Designing a minibinder against a putative thioesterase

This site on a putative thioesterase from Owenweeksia hongkongensis poses a mixed chemical problem: a strand offers backbone hydrogen bonds, its side chains include both acids and bases, and hydrophobic groups lie alongside. An 80-residue minibinder meets it with a strand, a helix and the loop between them. All structures and outcomes here are computed from predicted interfaces rather than measured.

Target sequence: MTAKHSISFTVRDSEIDDMGHVNNVVYLKWVQDVAISHWYSVAEPDDLENYKWVVRRHELDYLKAAMPNDIITATTWIESLEGVSSIRMVEIKRGDTILAKAKTTWIMLDAKTGRPARVTQKMQDSFLI

Starting binder, the first working design: MPTIDELAELLKRYIEERPDKYIDLEDIQSLAARYLGFGERLIIELDPDFDEETGKWTYKVRLILERGGKSEEAEFEYTK

Co-folded model of the target and the binder:
């Protein structure tokens, strides 16, 4: 069973550019929104206090335009969570149509020292199931 | 049409106008999106380095733009 997390929302008027469709920059915001939502839905209180994540690498494929009143589903899952890093996948969809895909490599840091910290077995159990 | 180097300069200036802000991928994408079409890929790499003596972070930012089977690269640094 893949541990996937999803949020759904309708495109906001503020996200539409002068050309009548969603500004391309907004897709990255949606990618971040679902990743944050997933983290807060799974993370333990101690993890929130003790660790922070920074981006090491981000890949985003722009595939199709999102339009006014589209209902967007953002789905995310962790592809890899080991060592000091994770690889997170995101798909941005309208119905069955993929509008954008993201692959983000995150490095976990100890919140106090700022140094890379190893992911715990508990985190792996929580995010990869 | 801006070159990848011109895009990197635009992004660097945008970041420098926002002192104390942690670099947000949304900020990078907002400028880059003007020059991307569908079917293209933007890759952003951030390599953070913490200077314990100043208490500041230096970020090496590498941009890779993939178009039509080819890639262009540029990089810059900033400290916050």
């Amino acid at each position: 069973m893949t541990a996937k997390h999803s949020i759904s929302f309708t495109v906001r008027d503020s996200e539409i550019d002068d050309m009548g469709h969603v500004n391309n920059v907004v897709y990255l915001k949606w990618v971040q929104d679902v990743a944050i939502s997933h983290w807060y839905s799974v993370a333990e209180p101690d993890d929130l206090e003790n660790y922070k994540w920074v981006v090491r690498r981000h890949e985003l494929d722009y595939l199709k335009a999102a339009m006014p009143n589209d209902i967007i589903t953002a789905t995310t899952w962790i592809e890899s969570l080991e060592g000091v890093s994770s690889i997170r996948m995101v798909e941005i969809k309208r119905g069955d149509t993929i509008l954008a895909k993201a692959k983000t490599t995150w490095i976990m840091l100890d919140a106090k020292t700022g140094r890379p910290a190893r992911v715990t077995q508990k985190m792996q159990d929580s995010f990869l199931i | 049409m801006p070159t990848i180097d011109e895009l990197a300069e635009l992004l660097k200036r945008y970041i420098e106008e926002r002192p104390d802000k942690y670099i947000d991928l949304e900020d990078i994408q907002s400028l880059a999106a003007r020059y991307l079409g569908f079917g293209e890929r933007l890759i952003i790499e951030l390599d953070p380095d913490f200077d314990e003596e100043t208490g500041k972070w230096t970020y090496k930012v590498r941009l890779i733009l993939e178009r039509g089977g080819k890639s262009e690269e540029a990089e810059f640094e900033y400290t916050k």

Replacements are always in the binder, and each variant is compared with the working design, which changes only where stated.

1. Q: Binder residues E53, in a loop, and R62, in the second strand, make no lasting target contact. What do E53K and R62K do? A: The pair is predicted to be neutral. Neither lysine engages the target steadily, which probably explains why even a charge reversal passes unnoticed.

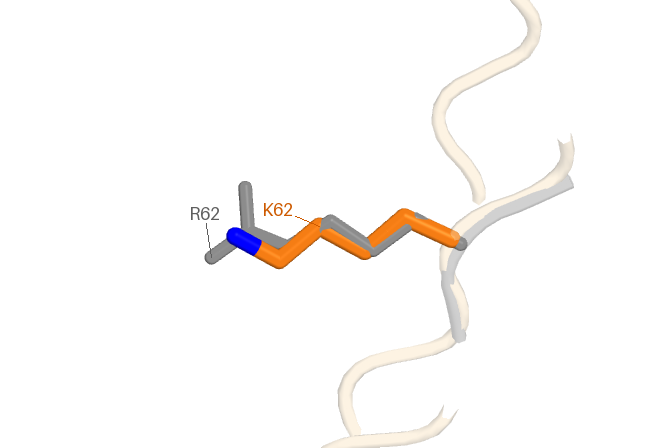
R62K, with no target residue near enough to draw; close-ups show old side chains in gray, new ones in orange and target residues in blue. In every panel, a dashed line is a polar contact in that particular model; the text goes by what most predictions agree on, which may be fewer bonds.

2. Q: In the binder's first strand, R41 forms salt bridges with target E59 and D61, and L42 pairs its backbone with target L60. What follows from R41E and L42W? A: They are predicted to be harmful. The binder cannot be placed reliably. Repulsion between acids or crowding by tryptophan could be responsible.

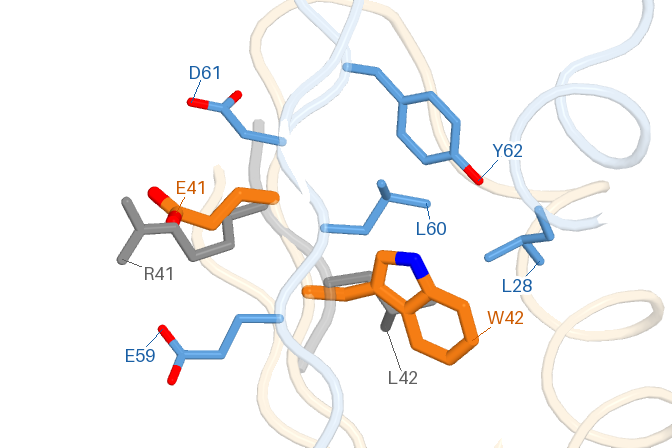
R41E and L42W with target L28, E59, L60, D61 and Y62.

3. Q: Binder strand residue I44 pairs with the backbone of target H58, while loop residue E52 forms a salt bridge with target R115. How do I44K and E52D fare? A: This variant is predicted to be deleterious. Its position on the target is uncertain, so contacts cannot show why.

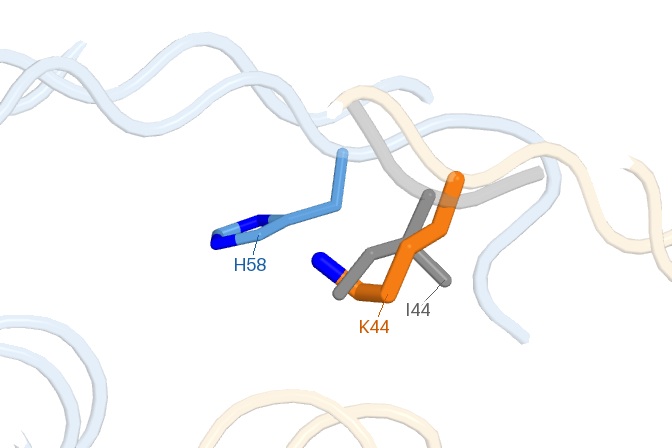
I44K with target H58.

4. Q: Binder loop residue F38 rests against target Y27 and Y62 through A65. What if F38Y accompanies I44Q, opposite target H58? A: Together they are predicted to be tolerated. Y38 trades its contact with target Y27 for a hydrogen bond to target N24, perhaps an even exchange, and Q44 preserves the backbone pairing.

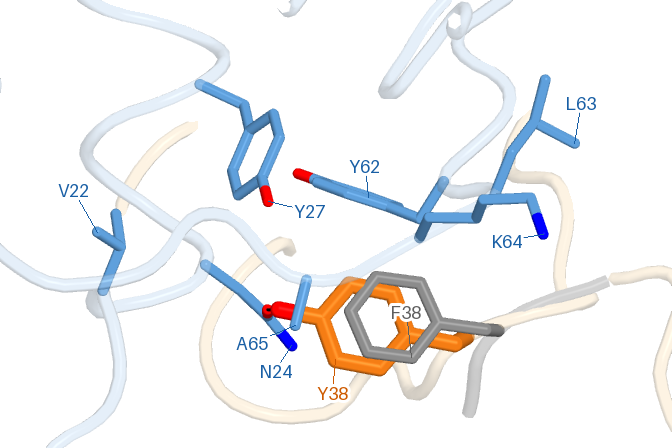
F38Y with target V22, N24, Y27 and Y62 through A65.

5. Q: Binder loop residue Y22 only grazes target V54. What about Y22H with F38D, which replaces the ring lying against target Y27 and Y62? A: The combination is predicted to be damaging. No dependable arrangement emerges. A small, charged aspartate plausibly suits this aromatic patch poorly, although Y22H may contribute.

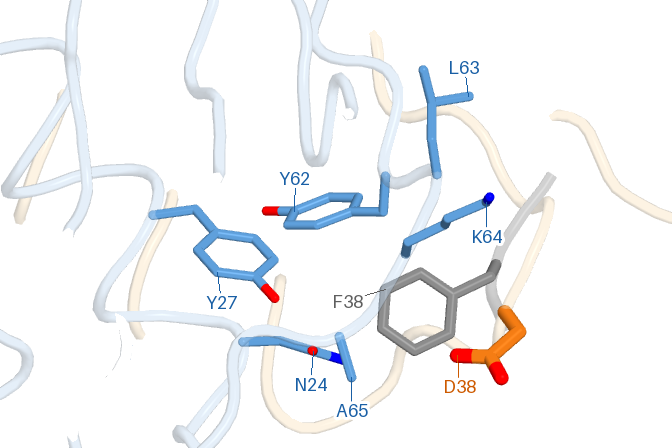
F38D with target N24, Y27 and Y62 through A65.

6. Q: What happens when E52M alone replaces the binder's salt-bridge partner for target R115? A: It is predicted to be harmless. M52 merely brushes target T113, suggesting that the bridge adds little, as is common when water competes for charged groups.

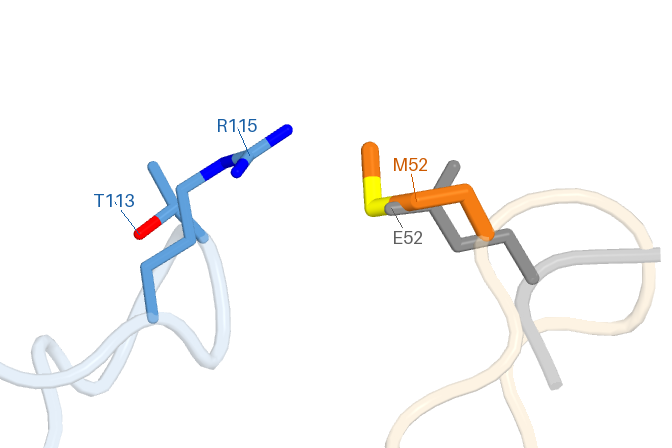
E52M with target T113 and R115.

7. Q: What comes of F38M, at the patch around target Y62, plus L42V, opposite target L60? A: The result is predicted to be neutral. M38 touches only target Y62 and K64, and V42 retains the backbone bond. A flexible hydrophobic chain apparently can stand in for the ring.

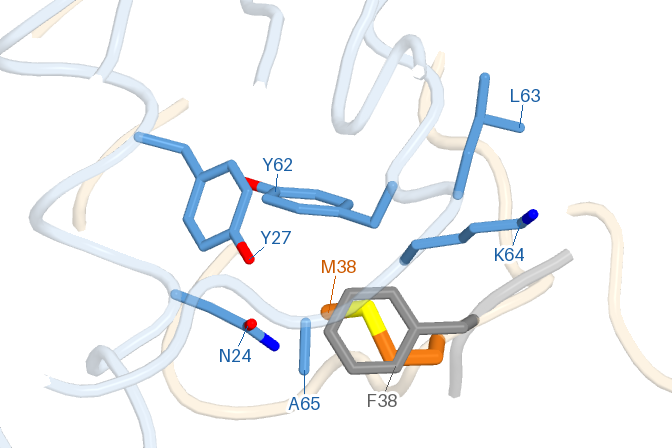
F38M with target N24, Y27 and Y62 through A65.

8. Q: Q29, in the binder's second helix, touches target L28, and strand residue I43 lies against target R57 and E59. What do Q29P and I43L bring? A: They are predicted to be harmful. The docking becomes uncertain. Proline lacks the amide hydrogen that a helix uses and may distort it, but I43L is not tested separately.

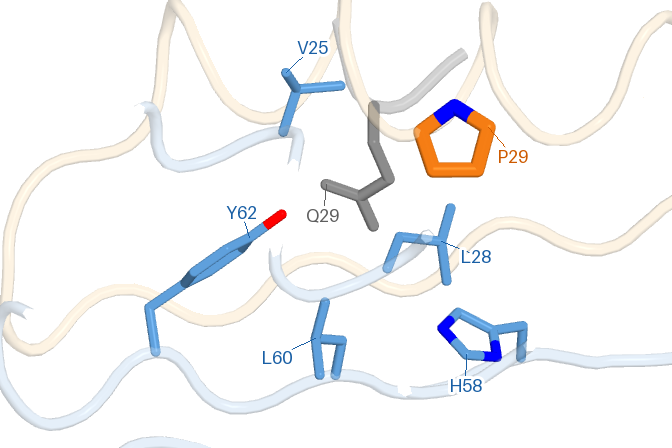
Q29P, laid onto the earlier design's pose, with target V25, L28, H58, L60 and Y62.

9. Q: What does Q29M do at that same helical contact with target L28? A: It is predicted to be strongly beneficial and enters the working design. M29 reaches target H58 as well as L28, probably because a nonpolar chain fits there better than an amide. Other contacts shift too: binder E26 meets target V55, and the bridge to target R115 disappears.

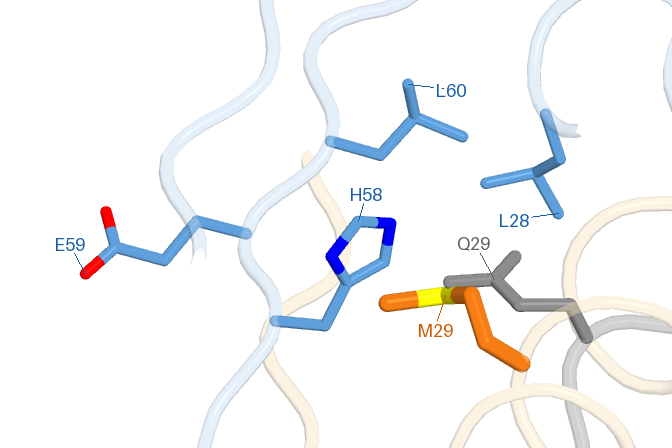
Q29M, with the old binder laid onto the new pose, beside target L28, H58, E59 and L60.

10. Q: Binder F38 now covers target Y62 through A65, and L42 still pairs with target L60. How do F38M and L42I compare? A: They are predicted to be tolerated. M38 keeps those neighbors except target L63, and I42 holds the backbone bond, so similar chemistry seems sufficient.

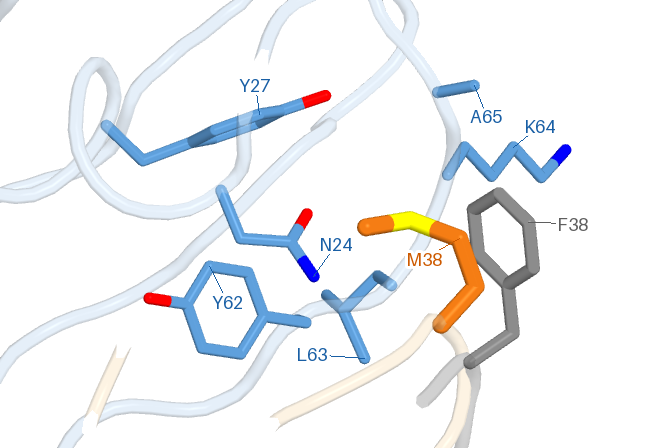
F38M with target N24, Y27 and Y62 through A65.

11. Q: Binder R41 bridges target E59 and D61. What if R41K joins L42V, opposite target L60? A: This pair is predicted to be harmless. K41 touches both acids but bridges only E59, while V42 maintains the pairing. One salt bridge may be enough here.

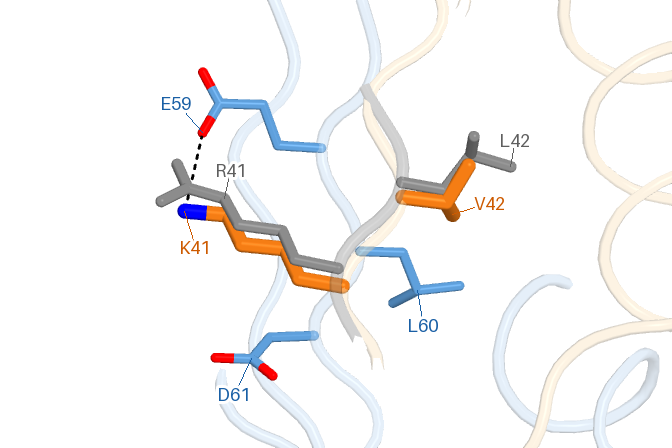
R41K and L42V with target E59, L60 and D61.

12. Q: Binder loop residue L36 touches target L60 and makes a backbone hydrogen bond to target N24. What about L36M with R41K, facing the two acids? A: The variant is predicted to be helpful, and both replacements are kept. M36 retains the hydrogen bond and now leans on target Y62, while K41 again bridges target E59. Methionine often sits well against aromatic rings, a plausible explanation, though L36M is never tried alone.

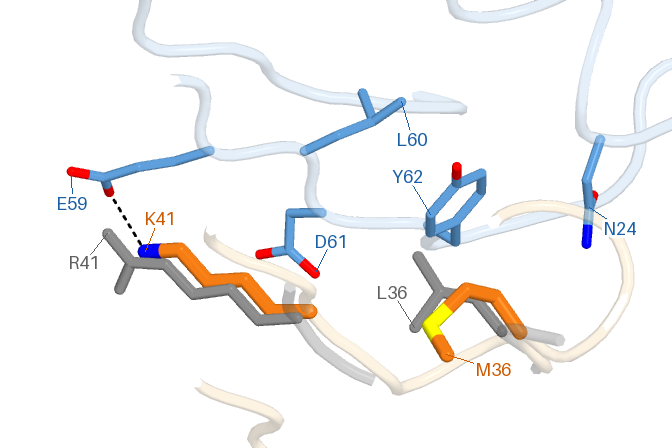
R41K and L36M with target N24 and E59 through Y62.

13. Q: Binder strand residue E40 meets target Y62 backbone to backbone. What does E40Y do? A: It is predicted to be severely damaging. The hydrogen bond survives, so the contacts leave this unexplained. Added bulk or lost negative charge might matter indirectly.

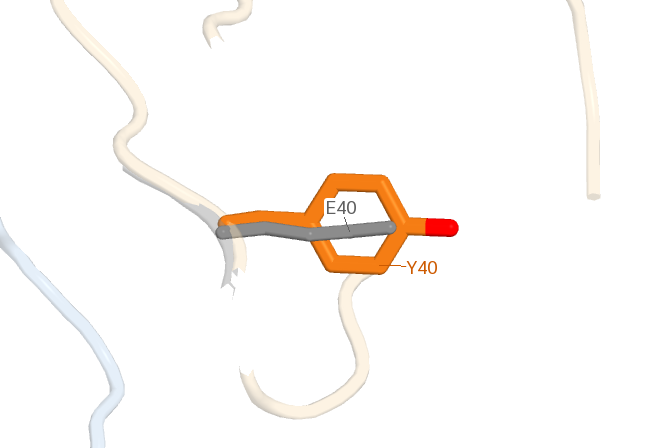
E40Y, with no target residue near enough to draw.

14. Q: Binder M29 now sits against target L28, H58 and L60. How does M29K fare? A: It is predicted to be highly deleterious. K29 still reaches target L28 and H58 but loses L60. Although similar in length to methionine, lysine probably pays heavily for bringing a charge among leucines.

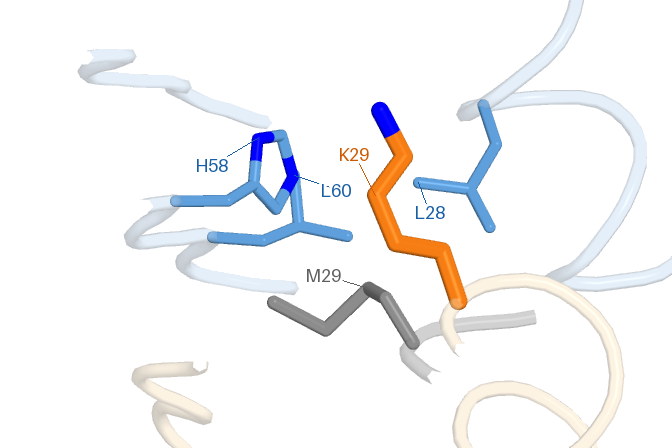
M29K with target L28, H58 and L60.

15. Q: Binder strand residues E40 and L46 pair with the backbones of target Y62 and R56, respectively. What follows from E40R and L46F? A: They are predicted to be very harmful. Both pairings persist and F46 adds a hydrogen bond to target R56, while binder L25 loses touch with that arginine. These small shifts hardly explain the result; E40Y casts suspicion on position 40 without clearing L46F.

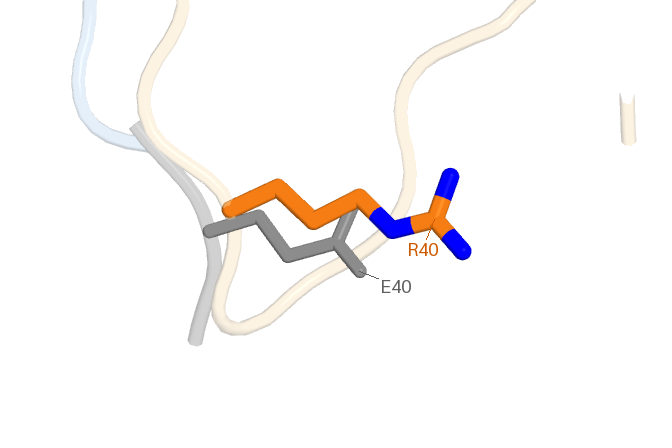
E40R, with no target residue near enough to draw.

16. Q: Binder P2, near the chain's start, has no regular target partner. What if P2V accompanies E40D, opposite target Y62? A: The pair is predicted to be advantageous and joins the working design. Contacts are unchanged and offer no explanation. A shorter acid might suit the local backbone shape, but P2V could also contribute.

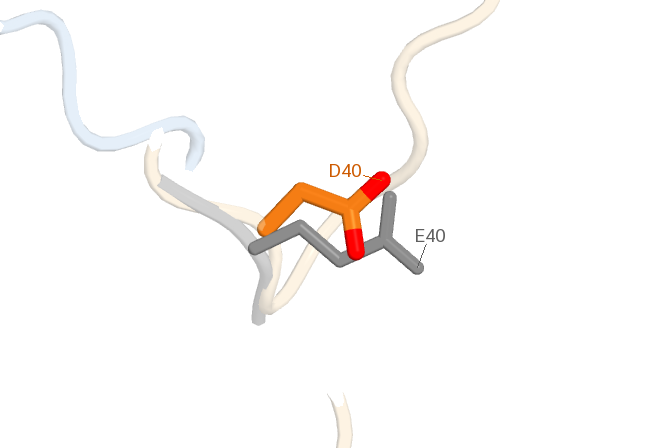
E40D, with no target residue near enough to draw.

17. Q: Binder M36 contacts target N24 and Y62, and strand residue E45 forms salt bridges with target R56 and R57. What do M36I and E45R do? A: They are predicted to be strongly deleterious. I36 keeps the same partners, but R45 loses both bridges and puts positive charge near target R56, making electrostatics the likelier cause.

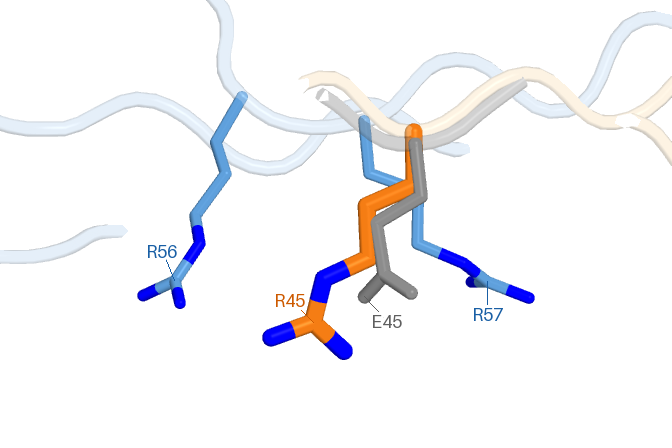
E45R with target R56 and R57.

18. Q: Binder helix residue A33 nestles against target N24 and V25. What if A33V accompanies E45R, at the two target arginines? A: This variant is predicted to be damaging. V33 touches target V25 and Y62 and makes a backbone hydrogen bond to target N24. R45 again forfeits the salt bridges, which probably outweighs any gain.

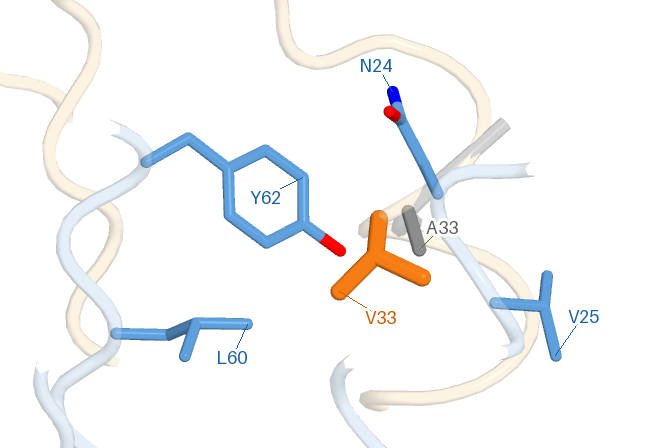
A33V with target N24, V25, L60 and Y62.

19. Q: Beside binder A33, which touches target N24 and V25, R34 only skims V25. What comes of A33S and R34K? A: They are predicted to be neutral. S33 hydrogen-bonds to target Y62 but leaves N24, and K34 settles against target V25. The new bond may only repay the cost of taking a hydroxyl out of water.

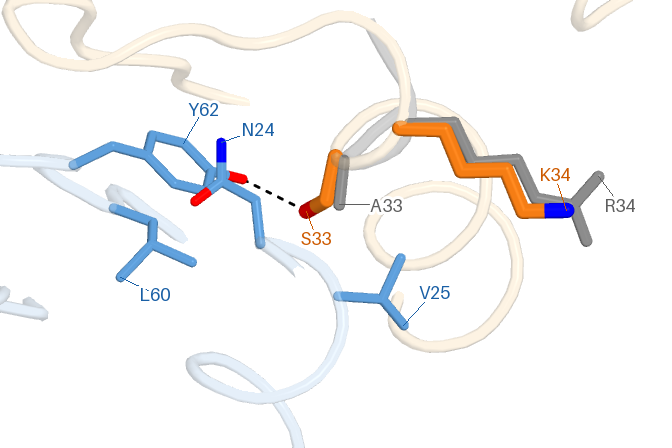
A33S and R34K with target N24, V25, L60 and Y62.

The best design overall is variant 16, carrying P2V, Q29M, L36M, E40D and R41K. Together these are predicted to be highly beneficial relative to the start, and the interface is modelled with confidence.

Final binder: MVTIDELAELLKRYIEERPDKYIDLEDIMSLAARYMGFGDKLIIELDPDFDEETGKWTYKVRLILERGGKSEEAEFEYTK

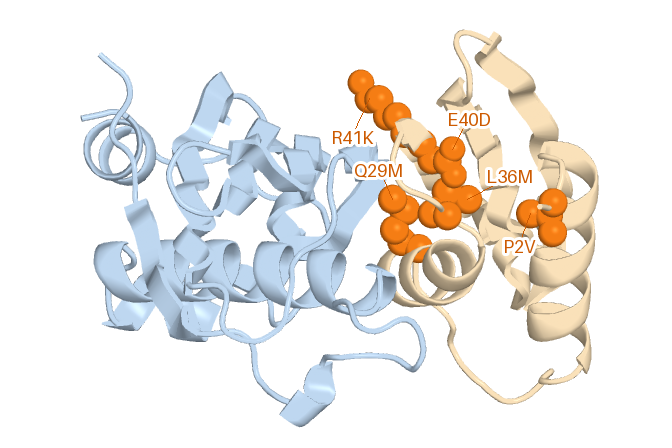
The final complex, with the target pale blue, the binder pale orange and side chains that differ from the start as orange spheres.

Against this target, the predictions favor a binder strand, positions 39 to 46, that pairs with the backbones of target Y62, L60, H58 and R56. Its charges should complement the target's: lysine or arginine at binder position 41 facing target E59 and D61, and glutamate at 45 facing target R56 and R57. Leucine, isoleucine or valine serves at binder position 42, and an acid is favored at 40 for reasons the contacts do not reveal.

Beside the strand, the predictions favor hydrophobic packing, most clearly methionine at binder position 29 against target L28, H58 and L60. Around target Y62, the best design uses M36 and F38, with tyrosine or methionine also tolerated at 38. Lysine at binder position 29 and tyrosine at 40 are the clearest things to avoid. Paired replacements also argue, less directly, against proline at 29, aspartate at 38, tryptophan at 42 and charge reversals at 40, 41 or 45.